# Side-chain swaps in a minibinder against an actinomycete transferase

The starting design was a 67-residue helical minibinder, modelled against loops of a transferase from Actinomycetes (the target sequence may be a single domain). All structures and outcomes were computed, and none was measured.

Target: MEENVIVGKPELGYAVGRTYGGFGARTRLGANTTLRAGAIVYAGCEIGANTAIGHHSLVRSHVRIGDDCILGHFLVIERECRIGHRVRLSPHSHITSATVIGDDVFLGAGIRTVNDKHLIWRDPNREPDLLPPRFEPGAKVGSGSTILSGVSIGEHALVGAGSVVTRDIPGGATAYGVPAHVRPQQDET

Starting design: HPGLFDFDDEEAEEEMDRMMDELIAIVIENPERLKDPEFSRLYRQFIDAFYSGNFAAMQEALALMRQ

This is the structural model for those sequences.
């Protein structure tokens, strides 16, 4: 580990300086995994082997990250995300809570995900309506794109840089724009 | 691989990311090229090279796909 790396940081909801018996909030790091200077990994994470986490990246609690990933600098990966194997996240992306990223996914720099479809004040009698996006295996998303809540980026789909994806992208499809549209293949002119 | 995080390796990673962005743009501009067997072969070679960290093979495949 490099300088100023923190591993196993508890969430604020656990009182700082107290010991909680019987709770396995430990973080596990696989063999040959590297945390660059200033990285912070919260409690309850599982990070595979041969994975790299870049400078000043934040991984919140209960995140799973597979093997052979290259996760860039200045990332924010919120709680309970699940990230597969051989994933490349380019620097400066925000991955919202409970987002699922399949194997072999590429996300370019400055990706934003959204997991809350409605901006509502908390009603003590209602649960939040979180709907995280999903990136199916092999999906590739160009730099500067925004992925809205509930969107699925299909297996091996390609999304152009600077897109705002408001609807599912089918597997194997190409899409780009604001809002993103799937590219038709029938008219070459 | 501990060597992947050397300073020079980070410059290579930045360029690999730029090349992936370019590949995406090439395909989006004309998706029908994926139906061409030679282009499809080069596309798959690029993707395999990207995930194996083979910078030179990425460059070679991309150069041919730009044509």
């Amino acid at each position: 580990m490099e300088e100023n790396v923190i591993v196993g940081k508890p969430e604020l909801g656990y009182a700082v300086g107290r010991t909680y018996g019987g709770f396995g909030a430990r973080t596990r790091l696989g063999a040959n995994t590297t945390l660059r200077a200033g990285a912070i990994v919260y409690a309850g994470c599982e990070i595979g082997a041969n994975t790299a986490i870049g400078h000043h990246s934040l991984v919140r609690s209960h995140v799973r990250i597979g093997d052979d990933c290259i996760l860039g600098h200045f990332l924010v990966i919120e709680r309970e995300c699940r990230i597969g194997h051989r994933v490349r996240l380019s620097p400066h992306s925000h991955i919202t809570s409970a987002t699922v990223i399949g194997d072999d996914v590429f996300l370019g720099a400055g990706i934003r995900t959204v997991n809350d479809k409605h901006l509502i004040w908390r009603d003590p009698n209602r649960e939040p309506d979180l709907l995280p996006p999903r990136f199916e295996p092999g999906a590739k998303v160009g730099s500067g794109s925004t992925i809205l809540s509930g969107v699925s980026i299909g297996e091996h789909a390609l999304v152009g840089a600077g897109s705002v994806v408001t609807r599912d992208i089918p597997g194997g499809a190409t899409a780009y724009g604001v809002p993103a549209h799937v590219r038709p293949q029938q008219d070459e002119t | 691989h501990p060597g992947l995080f050397d300073f020079d390796d980070e410059e290579a990673e930045e360029e690999m990311d730029r090349m992936m962005d370019e590949l995406i743009a090439i395909v989006i501009e004309n998706p029908e090229r994926l139906k061409d067997p030679e282009f499809s072969r080069l596309y798959r070679q690029f993707i395999d090279a990207f995930y194996s960290g083979n910078f030179a093979a990425m460059q070679e495949a991309l150069a041919l796909m730009r044509q």

Binder helix 1 supplied most of the contacts. Its D17 and D21 made polar bonds to target R88, S90 and S143, while M20, I24, V27 and I28 lay along a surface running from target F106 through L158 to Y176. From helix 3, I47, F50 and Y51 rested against target K140, F106 and D104, respectively. Each variant was built on, and compared with, the best design so far, called the template. The starting design was the first template.

1. F5->L + E13->M + Y43->A was predicted to impair binding. In helix 1, M13 lay against target I70 and R88, which E13 had only grazed, but it removed a negative charge near that arginine. A43 gave up the tyrosine's light contact with target L158, and loop position 5 had no stable contact before or after. Either loss may have outweighed the added packing.

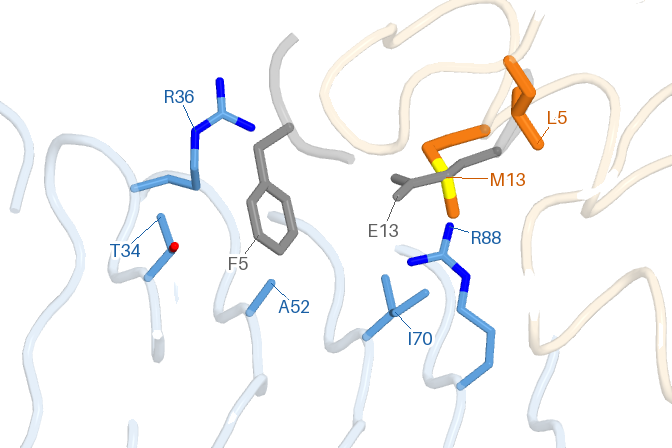
E13->M and F5->L near target R36, I70 and R88, with old side chains gray, new ones orange and target residues blue. Here and below, any dashes link polar atoms that lie close in one sampled model; the text follows the consensus of the predictions, so the two can differ.

2. With D17->H + D21->L, predicted affinity fell sharply, and the binder could not be placed reliably. D17 had formed a salt bridge with target R88 and a hydrogen bond with S90, while D21 had bonded to the side chain and backbone of target S143. Histidine lacks the negative charge and leucine's side chain cannot hydrogen-bond, so both anchors were probably weakened.

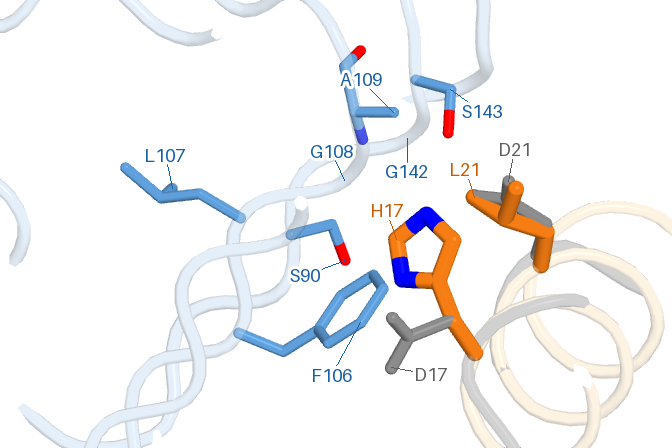
D17->H and D21->L, overlaid on the template's pose, near target S90, F106 and S143.

3. I24->Q + E29->F + P31->H was strongly disfavored by the calculation, which found no dependable binding mode. I24 had nestled against target F106, K140 and L158, whereas E29 and P31 only brushed the region of target R183. A polar amide on that largely nonpolar patch was a plausible cause, though not an isolated one.

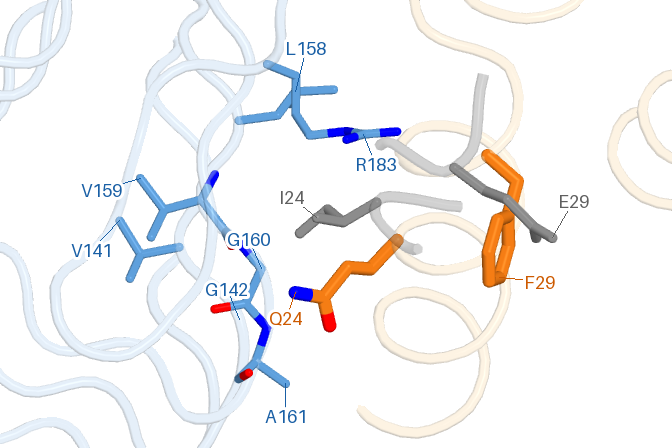
I24->Q and E29->F, overlaid on the template's pose, near target L158, V159 and R183.

4. F5->L + I24->V + F50->L was predicted to be severely damaging and left the binder's placement uncertain. Both I24 and F50 had leaned on target F106, with F50 also covering target R88. The replacements stayed hydrophobic but were smaller, suggesting that this patch needed to be filled closely.

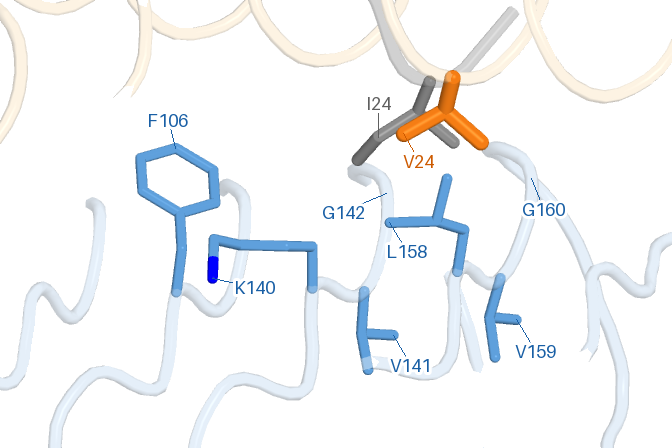
I24->V near target F106, K140 and L158.

5. E10->K + E32->K was predicted to be tolerated, with no clear gain, and was not carried forward. K10 lost the glutamate's contact with target H73, and position 32 in helix 2 only skimmed the target's C-terminal tail in either form. Elsewhere, binder Y51 gained a hydrogen bond to the backbone of target V105, and I28 lost contact with target V159. Both charge reversals apparently fell at forgiving edges of the site.

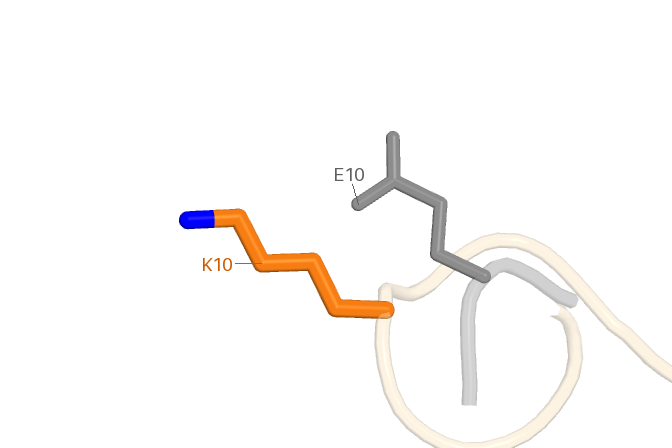
E10->K, with the template overlaid on the variant's pose and no target residue close enough to draw.

6. The modelled interface deteriorated greatly with D17->S + K35->L + Y51->N, and no trustworthy arrangement emerged. Serine could not replace the salt bridge from D17 to target R88. Asparagine offered less surface than Y51, which had lain against target R86 and D104 and bonded to the latter's backbone. K35 had made no lasting contact, making it the least likely cause.

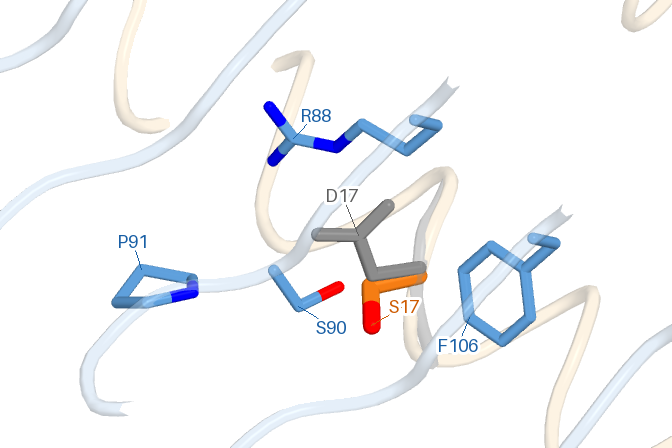
D17->S, overlaid on the template's pose, near target R88 and S90.

7. M20->R + I24->T was predicted to impair binding severely, leaving no well-defined complex. Both original side chains had rested on target F106 and K140. Arginine would bring a positive charge beside that lysine, and threonine a hydroxyl into the nonpolar contact.

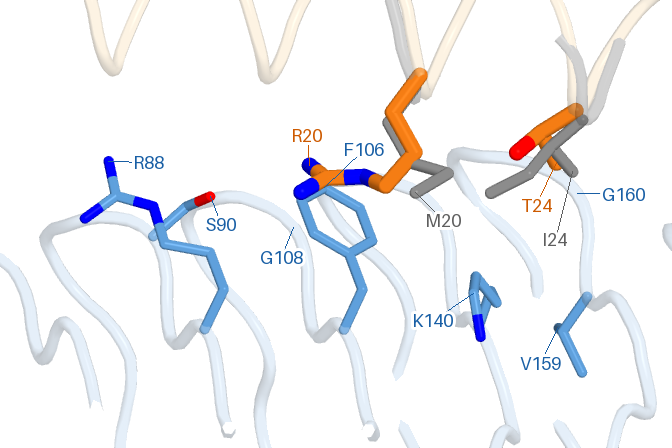
I24->T and M20->R, overlaid on the template's pose, near target F106 and K140.

8. For M20->Q + I24->M + E29->L, predicted affinity dropped steeply and the docking was again unreliable. Glutamine made position 20 polar beside target F106. Methionine kept position 24 hydrophobic but lacked isoleucine's branched shape, which may have mattered against target F106 and L158.

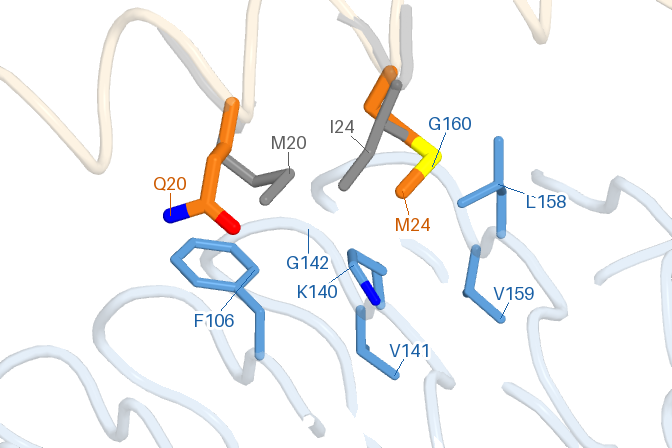
I24->M and M20->Q, overlaid on the template's pose, near target F106, K140 and L158.

9. D17->E + I28->T + E32->R was heavily disfavored by the calculation. Although still acidic, E17 lost the bonds to target R88 and S90 and merely grazed nearby residues, suggesting that length mattered as well as charge. T28 touched target G160 and T174 but lost I28's packing on V159 and Y176 and its backbone hydrogen bond to R183. R32 remained peripheral, and a new contact between binder P31 and target Q185 did not compensate.

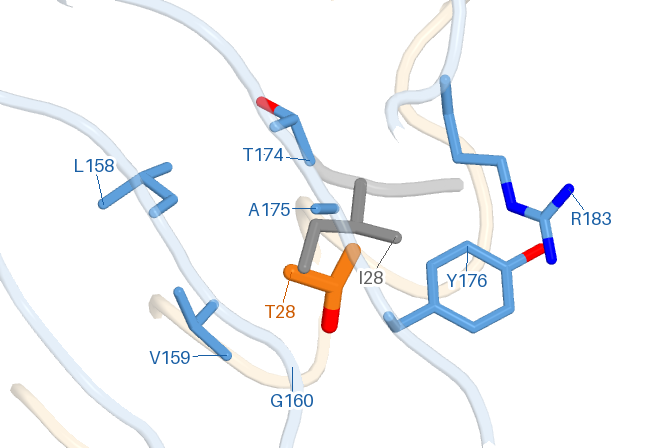
I28->T near target T174, Y176 and R183.

10. The modelled interface deteriorated markedly with I24->A + I28->F + Y43->E, and the binder had no credible placement. Alanine removed most of the side chain facing target F106 and L158, phenylalanine may have crowded target T174 and Y176, and glutamate put a charge near L158. Their effects could not be separated.

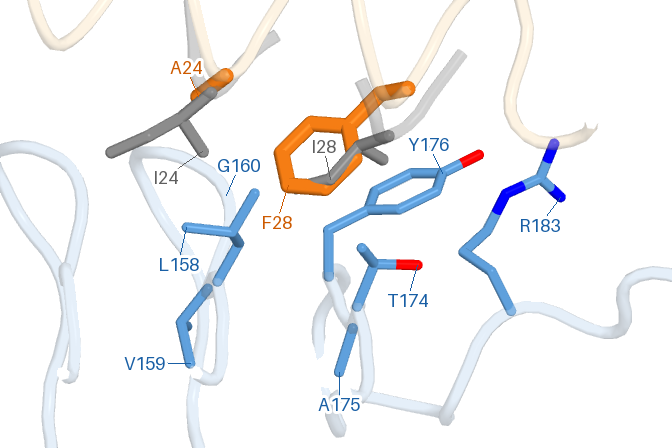
I28->F and I24->A, overlaid on the template's pose, near target L158, T174 and Y176.

11. F5->V + I47->V left predicted affinity essentially unchanged, so the template was retained. V5 came only lightly against target R36, and V47 in helix 3 preserved the packing on target K140. That contact apparently did not need isoleucine's full bulk.

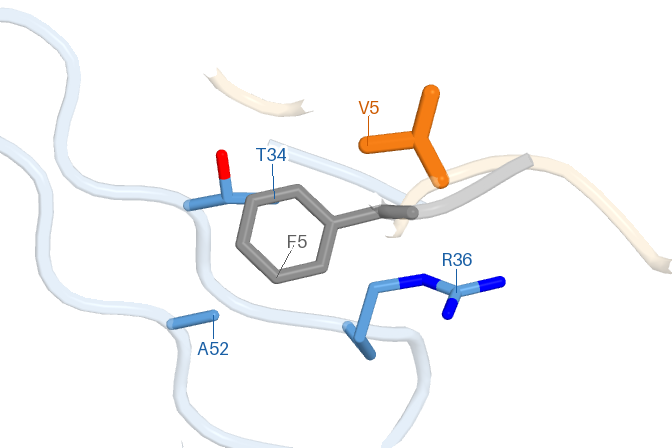
F5->V near target T34, R36 and A52.

12. F5->D + I28->W + P31->F was predicted to be highly damaging. W28 spread over target T174, A175, Y176, H181 and R183, and F31 turned a glancing contact into packing on target T174 and R183 to Q185. D5 made no stable contact. However, the backbone bond from position 28 to target R183 disappeared, and binder I24 lost target F106. The large rings may have levered helix 1 away from the central patch.

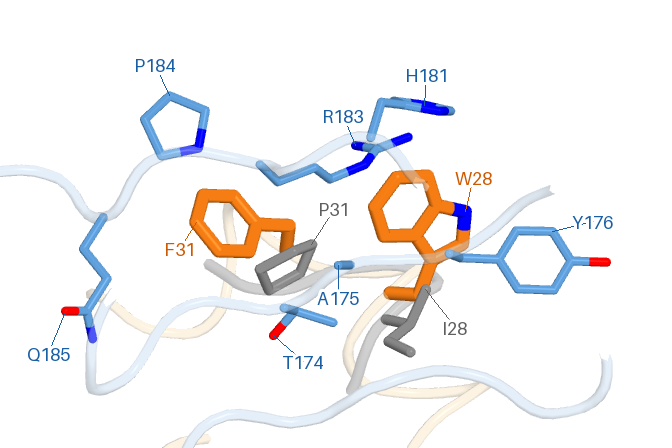
I28->W and P31->F near target T174, Y176, R183 and P184.

13. D21->E + I28->V + Y51->M was predicted to be about neutral and was not adopted. E21 kept both hydrogen bonds to target S143 and added packing on F106 and G142. V28 retained target T174, Y176 and the backbone bond to R183, and binder P31 settled against T174. M51 still touched target R86 but lost D104, so gains and losses may have cancelled.

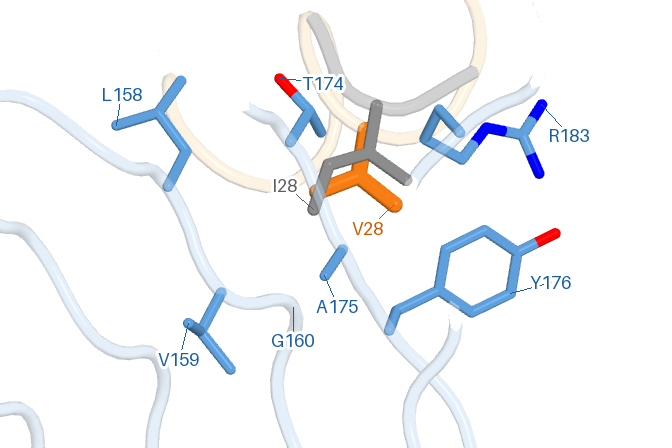
I28->V near target G160, T174, Y176 and R183.

14. With I24->N + Y51->R, predicted affinity fell far below the template's, and no convincing complex formed in the model. Asparagine placed a short polar group where I24 had met target F106 and L158, while arginine replaced the ring lying on target R86 and D104. Earlier variants cast suspicion on position 24, but this pair could not settle the matter.

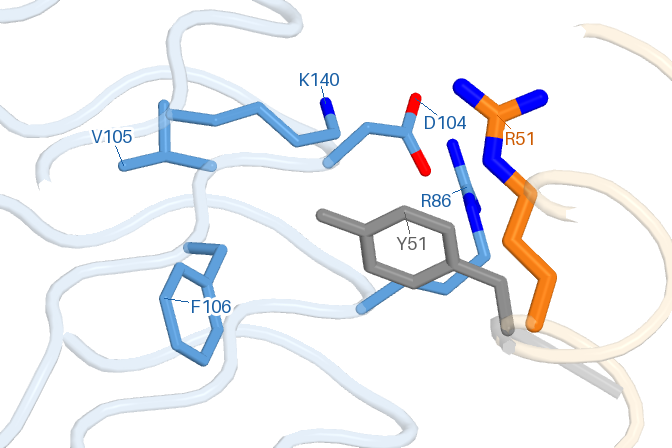
Y51->R, overlaid on the template's pose, near target R86 and D104.

15. I28->V + Y51->R was predicted to improve binding and became the template. R51 exchanged the tyrosine's packing and hydrogen bond for a salt bridge with target D104, despite lying near the like-charged target R86. V28 kept target Y176 and the backbone bond to R183 but lost packing on V159 and T174. The salt bridge was a plausible source of the gain, although neither swap was tested alone. The result also pointed to I24->N as the main liability in variant 14.

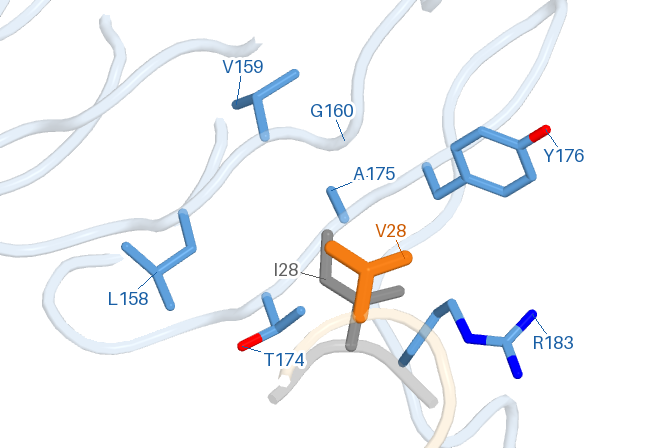
I28->V near target V159, T174, Y176 and R183.

16. E10->D + D21->E + I47->D was predicted to be advantageous and was carried forward. D10 preserved the salt bridge to target R36 and hydrogen bond to H73 that E10 made in the new template. E21 again added packing on target F106 and G142 while holding S143. D47 replaced nonpolar contact with a salt bridge to target K140, which also gained a hydrogen bond from binder Y43. V28 lost its backbone bond to target R183. Better pairing of the lysine and the longer reach of E21 may both have contributed.

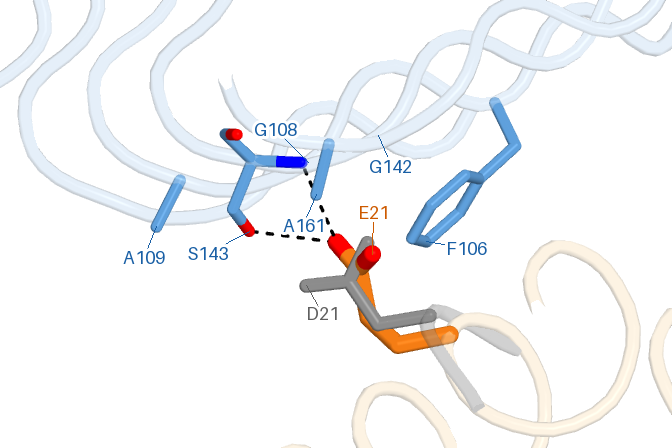
D21->E near target F106, G142 and S143.

The best design was variant 16, carrying E10->D + D21->E + I28->V + I47->D + Y51->R. Its interface was modelled with confidence, and its predicted binding was far better than that of the starting design.

Final design: HPGLFDFDDDEAEEEMDRMMEELIAIVVENPERLKDPEFSRLYRQFDDAFRSGNFAAMQEALALMRQ

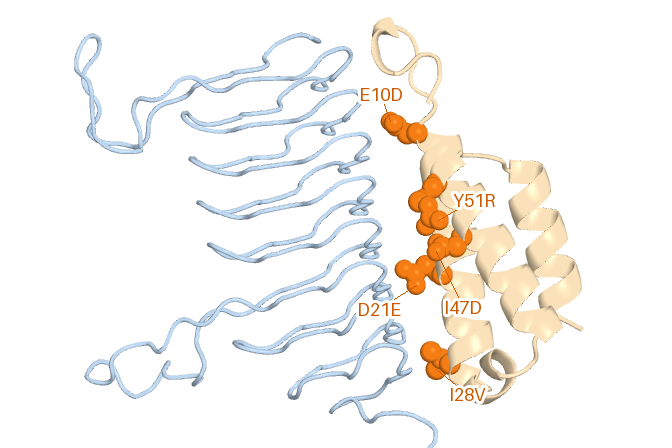
The final complex, with the target pale blue, the binder pale orange and side chains that differ from the start shown as orange spheres.

Although no swap was tested singly, the predictions favored a closely fitted hydrophobic center: binder M20, I24 and F50 around target F106, with V27 on target L158. They favored aspartate at position 17 for target R88 and S90, an acid at 21 for target S143, and valine or isoleucine at 28 against target Y176. Around this center, the best model paired charges: binder D10 with target R36, E13 with R88, D47 with K140, and R51 with D104. Binder positions 5, 10 and 32 appeared more permissive. The changes to avoid were those found only in strongly disfavored variants: any tested replacement of D17 or I24, polar residues at 20, leucine at 21 or 50, and threonine or large aromatic rings at 28.